# Side-chain mutations in a minibinder against a Luteococcus plasmid activator

A binder at this site had to cover exposed nonpolar side chains, some on strands and others on a loop near the N terminus, while accommodating the charged and polar groups beside them. The target was the plasmid replication, integration and excision activator from Luteococcus sp., and the binder was a helical miniprotein of 65 residues.

Target sequence: MAISRKLPVDNETLFPGGALLPSGEVPRPAVEFNAPKRPDGSKPQQIDPDTGLPLWQITVFDNDPTVHGKNKAVTVKIAARHQPVPPANPGNLPVIPVTFEGLTVGAYVEKNGEYSRVAWSIRATGFKETTQTTRDQGKAA

Starting binder sequence: SKREEIVLEKLREALSGDEELRRLYRIMRKSFYKASPSQRKQYLKYFKQLIRDFGGEVDDEDEEQ

Predicted complex (target, then binder):
């Protein structure tokens, strides 16, 4: 894949209605589809060529009211040294809102016969912390 | 500037084929105007490449800066 450029975008622009993560979901290592398997049956984790960091993959629900149907499920790849940790869910809600650090978008033209398709690549460097949860508990001191 | 507007209009035309592409254009335009002047130069290079990938034409003279 020869896509080399990413455009910075903020959370409000990409996810105007917010991004929702199902409870219990965590980023999983992104693997190359065509990579040869190791002797133990695993595939090597993808590396972000821009940063040299491992790539992790997570799917969120796009809560933008203008987005419908199949486009509600959005995959974000996160470049981070260690598995990114989603925000806490102290209310044990079935979904939680998340925001991302370092969001970028890339757009590719995939040629397929007579017409091309735009494929979106959404990258981040991690989740943003929520301040309300920690502030409520910090008051007990 | 006028040069930035020309590239953005060509990008809009290249991404005019369906509603999803028009949404992508709107996101890229918003991000472009939020970007610093130095980053806008990098964005324009990427936009020109995307326009060409969709079969459009853009002037190479804007790339010499």
């Amino acid at each position: 894949m020869a896509i080399s450029r990413k455009l910075p975008v903020d959370n409000e622009t990409l996810f105007p209605g917010g991004a929702l993560l199902p409870s219990g979901e965590v980023p999983r290592p992104a693997v190359e589809f065509n990579a040869p398997k190791r002797p133990d049956g695993s595939k090597p984790q993808q590396i972000d060529p821009d940063t040299g960091l491992p790539l992790w993959q997570i799917t969120v629900f796009d809560n933008d009211p203008t987005v419908h149907g199949k486009n509600k499920a959005v995959t974000v790849k996160i470049a981070a040294r260690h598995q990114p940790v989603p925000p806490a869910n102290p209310g044990n809600l079935p979904v939680i809102p998340v925001t991302f650090e370092g969001l970028t978008v890339g757009a590719y033209v995939e040629k397929n016969g007579e017409y091309s398709r735009v494929a979106w690549s959404i990258r981040a460097t991690g989740f943003k912390e929520t301040t309300q949860t920690t502030r409520d508990q910090g008051k007990a001191a | 500037s006028k040069r930035e507007e020309i590239v953005l209009e060509k990008l809009r035309e290249a991404l005019s084929g369906d509603e999803e592409l028009r949404r992508l254009y709107r996101i890229m335009r918003k991000s472009f105007y939020k970007a610093s002047p130095s980053q806008r130069k990098q964005y324009l290079k990427y936009f020109k490449q995307l326009i060409r990938d969709f079969g459009g034409e853009v002037d190479d003279e804007d790339e010499e800066q």

All structures and changes in binding were computed, and none was confirmed by experiment.

In helix 2 of the starting binder, L24 and I27 lay against target W120, while R23 and K34 formed salt bridges with target D62 and D10, respectively. Binder M28, together with Y43, Y46 and F47 of helix 3, gathered around target L7. Each mutant was made from, and compared with, the best design at that point, termed the reference.

## F54L

The F54L mutant was assessed first, and its predicted binding was stronger than that of the starting design. Both phenylalanine and leucine at this helix 3 position rested against target V118. The smaller, branched side chain may have fitted the strand surface better, although the contacts did not reveal why. F54L was carried forward as the reference.

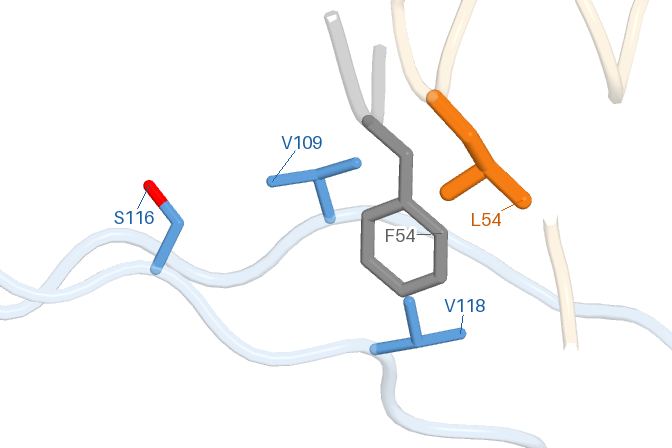
Binder mutation F54L beside target V109, S116 and V118, with the old side chain in gray, the new one in orange and target residues in blue. The close-ups each come from a single predicted structure, whose polar contacts are dashed; some don't hold up in repeat predictions, and the text doesn't count them.

## S31A

Relative to the reference, S31A did not appreciably alter the modelled association. Serine and alanine at this helix 2 position both only grazed target L7, P8, V9 and T13, suggesting that the hydroxyl contributed little. The reference kept its serine.

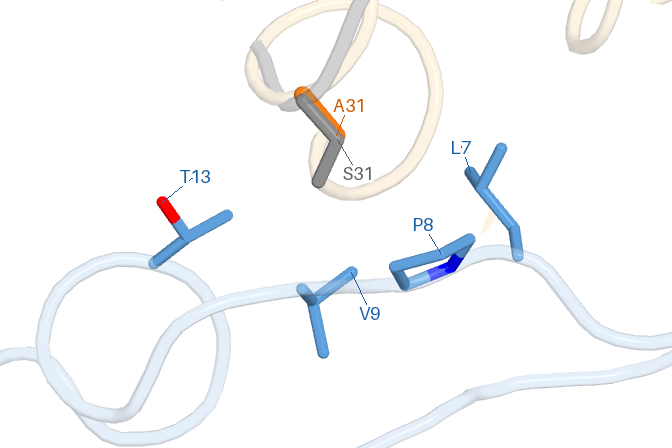
Binder mutation S31A near target L7, P8, V9 and T13.

## F47Y

For F47Y, predicted binding deteriorated relative to the reference. Either ring on helix 3 contacted target L7, so no lost contact explained the result. The added hydroxyl may have been costly to bury in nonpolar surroundings. F47 was retained.

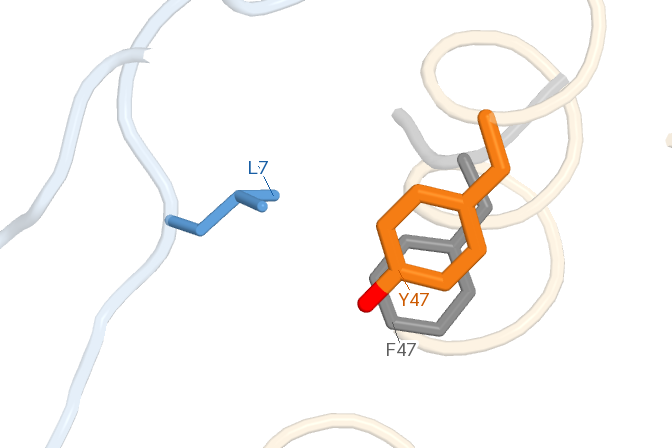
Binder mutation F47Y next to target L7.

## R23K/F47Y/L50V

The R23K/F47Y/L50V mutant looked like a much worse binder than the reference in the predictions and was discarded. In the reference, binder R23 paired with target D62 and lay against target V67 and W120, while binder F47 and L50 met target L7 and A107, respectively. The mutant could not be placed reliably on the target. Lysine keeps the charge of arginine but lacks its flat guanidinium group, and valine has less reach than leucine. Either might have added to the penalty seen with F47Y alone.

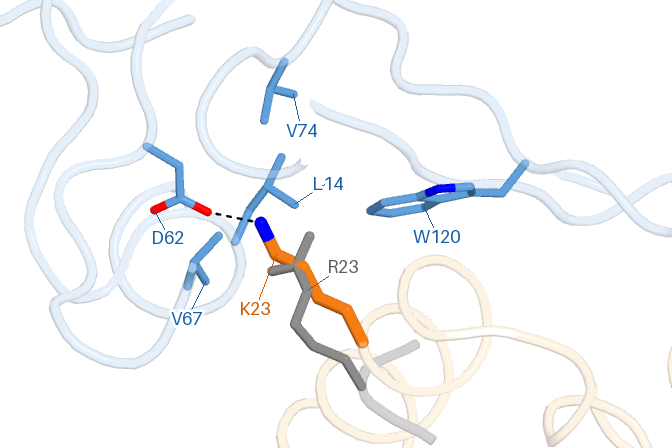
Binder mutation R23K with target L14, D62, V67 and W120.

## E20N/R23Y/F47M

The computed affinity of E20N/R23Y/F47M decreased, and the reference stood. Binder E20, in helix 2, had formed a hydrogen bond with target N71, but the mutant's position was too uncertain to assign contacts. Tyrosine could not reproduce the salt bridge to target D62, and methionine removed an aromatic neighbor of target L7. The individual effects were not separated.

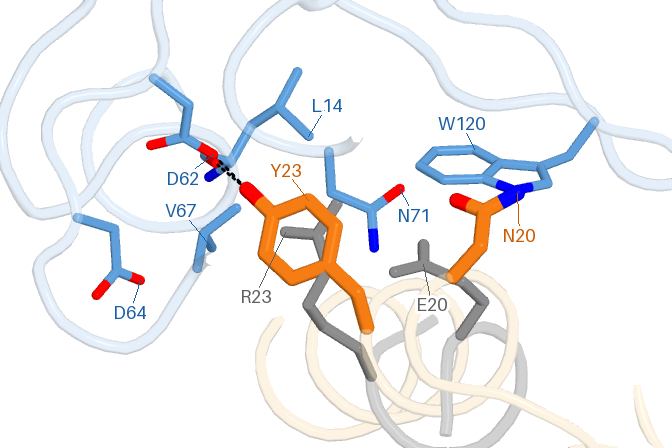
Binder mutations R23Y and E20N with target D62, V67, N71 and W120.

## E20D/R23L/Q49H

After E20D/R23L/Q49H, the binder showed a predicted loss in affinity. The shorter D20 lost the hydrogen bond to target N71 and only brushed that residue and target W120. L23 still touched target V67 but gave up target D62 and W120. Neither glutamine nor histidine at position 49 of helix 3 made a lasting contact, so the helix 2 changes were the likelier cause. None was kept.

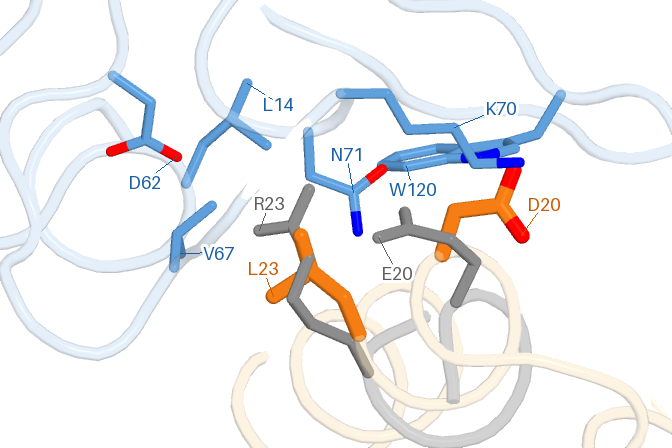
Binder mutations R23L and E20D with target D62, V67, N71 and W120.

## L21F/I27Q/Y43L

When L21F/I27Q/Y43L was assessed, its predicted binding was far weaker than that of the reference, and it was dropped. Binder L21 had contacted target V118, I27 had nestled among target T13, L14 and W120, and Y43 had covered target L7 and P8. No dependable bound arrangement emerged for the mutant. A polar amide in the largely nonpolar environment of position 27 was one plausible liability, though it was not tested alone.

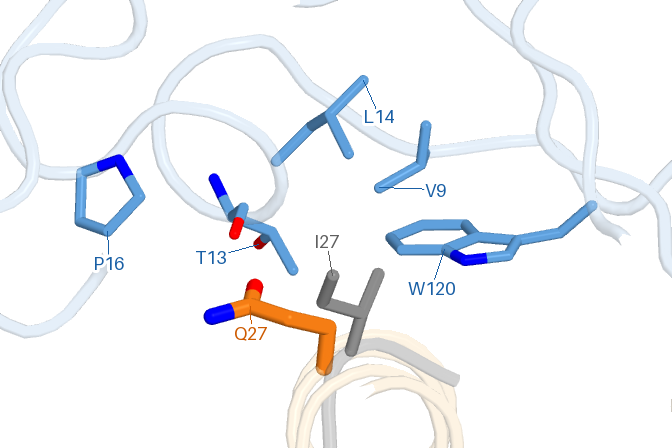
Binder mutation I27Q, overlaid on the reference pose, with target T13, L14 and W120.

## E20L/S31L/Y46F

Relative to the reference, E20L/S31L/Y46F weakened the modelled association and was not retained. L20 exchanged the hydrogen bond to target N71 for contact with target W120. F46 remained against target R5 and L7 but lacked the hydrogen bonds that tyrosine had made to the backbone of target R5 and A107. L31 pressed against target L7, V9 and T13, while binder Y43 lost target P8 and binder F47 lost target L7. The bulkier L31 may therefore have displaced the target loop from helix 3.

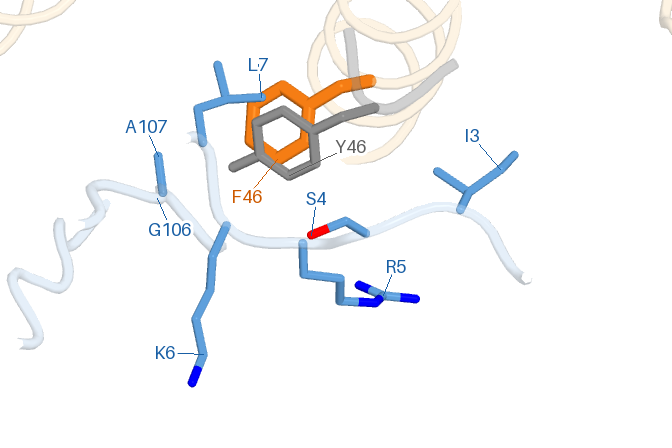
Binder mutation Y46F among target R5, L7, G106 and A107.

## E20I/L24F/Y43L

For E20I/L24F/Y43L, computed binding deteriorated sharply, leaving the reference unchanged. The original residues had engaged target N71, W120 and the L7–P8 segment, respectively, and the mutant gave no trustworthy complex. Isoleucine removed a hydrogen-bonding side chain and phenylalanine may have crowded target W120, but neither explanation was isolated.

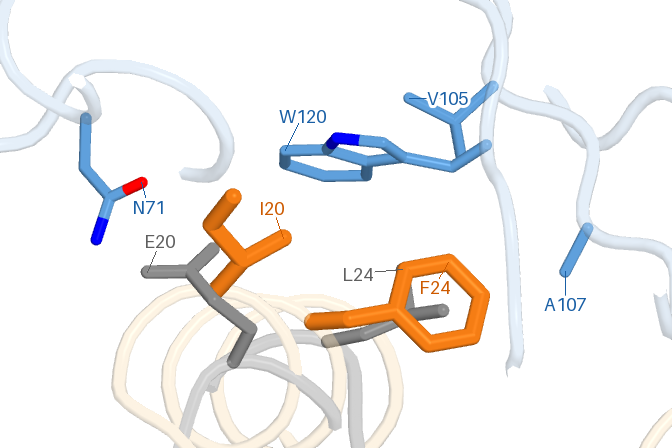
Binder mutations L24F and E20I with target N71, V105, A107 and W120.

## Y46Q

The Y46Q mutant looked like a worse binder than the reference in the predictions. Glutamine kept contact with target L7 and bonded to the backbone of target S4, but lost the packing against target R5 and the backbone hydrogen bonds to target R5 and A107. A new bond from binder Y43 to the backbone of target P8 did not compensate. Position 46 probably needed more nonpolar surface than glutamine offered, and the mutation was discarded.

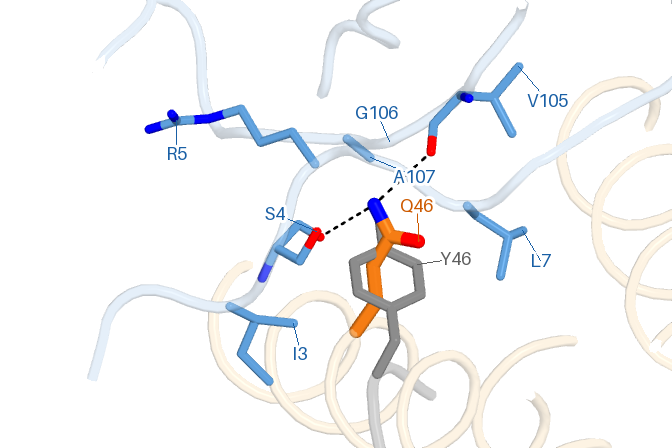
Binder mutation Y46Q among target S4, R5, L7 and A107.

## L24M/S31D/L50I

The predicted affinity of L24M/S31D/L50I decreased greatly, and the mutant was set aside. Its contacts could not be assigned with confidence. Aspartate introduced a charge where serine had skimmed target L7, P8 and V9, close to the acidic target D10, so desolvation or repulsion may have contributed. Reshaping the leucines that had met target W120 and A107 could also have mattered.

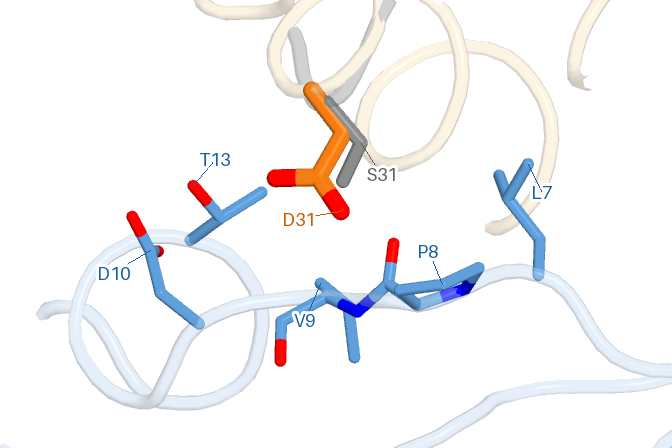
Binder mutation S31D, overlaid on the reference pose, with target L7, P8, V9, D10 and T13.

## E20F/Y46F/L54M

After E20F/Y46F/L54M, the binder showed a large computed loss in affinity, and the reference was kept. No reliable binding mode was found. The mutations removed the groups that had hydrogen-bonded to target N71 and the backbone of target R5 and A107, and replaced the leucine beside target V118. Their shares of the loss remained unknown.

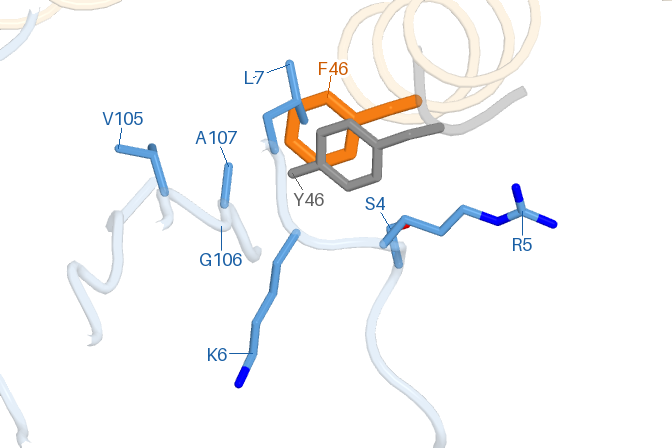
Binder mutation Y46F with target S4, R5, K6, L7 and A107.

## E20Y

E20Y was assessed alone, and its predicted binding was far weaker than that of the reference. Replacing the glutamate that had bonded to target N71 was enough to leave the binder's placement uncertain. A large ring probably fitted poorly here, in addition to removing the carboxylate. E20 was retained.

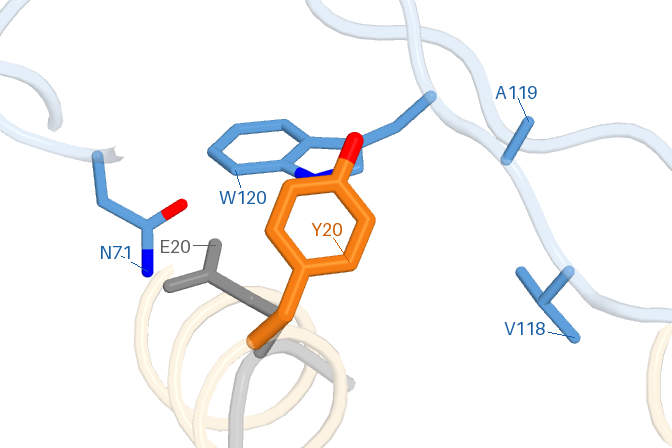
Binder mutation E20Y near target N71, V118, A119 and W120.

## E20K

Relative to the reference, E20K weakened the predicted association and was not kept. Lysine lay against target W120 and no longer engaged target N71. As with leucine at this position, contact with the tryptophan appeared to be a poor substitute for the glutamate's polar interaction.

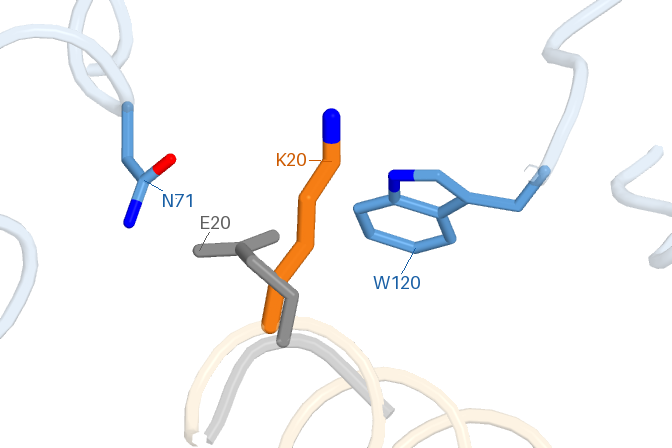
Binder mutation E20K near target N71 and W120.

## L21E/Y43H/Y46I

For L21E/Y43H/Y46I, predicted binding improved, and this mutant became the reference. E21 in helix 2 preserved the contact with target V118, presumably through its methylene groups, and binder loop residue L15 regained contact with the same valine. H43 kept target L7 but lost target P8. I46 lay against target R5 and L7 without the tyrosine's hydrogen bonds, consistent with nonpolar packing being sufficient there. The contacts did not clearly explain the gain, and no single mutation could be credited.

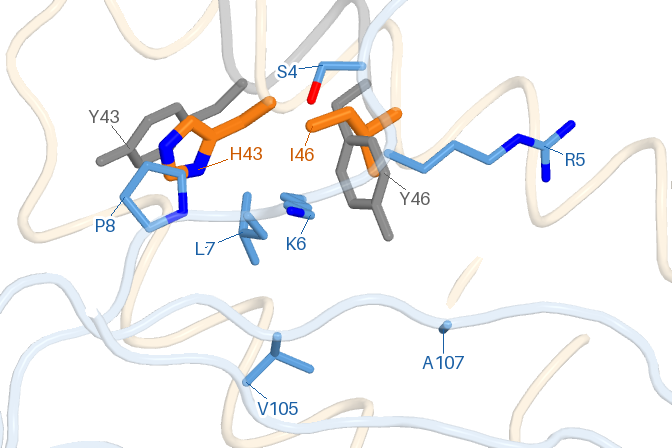
Binder mutations Y46I and Y43H with target R5, L7, P8 and A107.

## Q39E/Q42R/I46Y

The Q39E/Q42R/I46Y mutant looked like a better binder than the new reference in the predictions and was carried forward. The restored tyrosine lay along target S4, R5 and K6 and again bonded to the backbone of target A107. Positions 39 and 42 of helix 3 made no persistent target contact before or after, although glutamate and arginine at this spacing might stabilize a helix.

Elsewhere, binder S31 settled against target L7 and V9, and H43 reached target P8. Binder R23 and S31 lost hydrogen bonds to the backbone of target L14 and P8, respectively, and binder K34 lost a salt bridge with target E12. The tyrosine offered a plausible explanation for the gain, but its effect was not isolated.

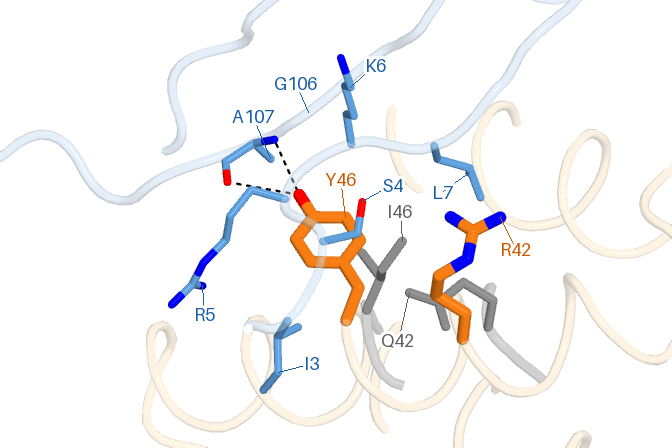
Binder mutations I46Y and Q42R with target S4, R5, K6, L7 and A107.

## The combined design, L21E/Q39E/Q42R/Y43H/F54L

The best design carried five net mutations and was predicted to bind far better than the starting binder, with a confidently modelled interface.

Final binder sequence: SKREEIVLEKLREALSGDEEERRLYRIMRKSFYKASPSERKRHLKYFKQLIRDLGGEVDDEDEEQ

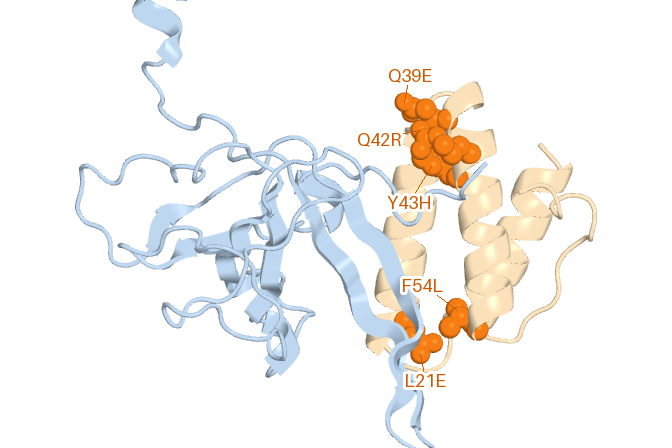
The whole final complex, with the target in pale blue, the binder in pale orange and the side chains that differ from the start as orange spheres.

The predictions favored nonpolar coverage of the target's strands and N-terminal loop. Binder L24 and I27 covered target W120, M28 and F47 met target L7, and L50 met target A107. Leucine was preferred to phenylalanine at position 54, where it finally rested on target V109, leaving target V118 to binder L15 and E21. Position 46 suited a substantial nonpolar side chain, with tyrosine also supplying a bond to the target backbone. Histidine served at position 43, and a small, neutral residue at position 31.

Around this core, the predictions favored glutamate at binder position 20 beside target N71 and arginine at 23 opposite target D62. The best design also paired binder K34 with target D10 and binder D53 with target R5. The clearest substitutions to avoid were tyrosine or lysine at 20, glutamine at 46 and tyrosine at 47. Replacing R23, L24, I27 or L50, or adding bulk or charge at 31, was also disfavored, but only on the evidence of combined mutations.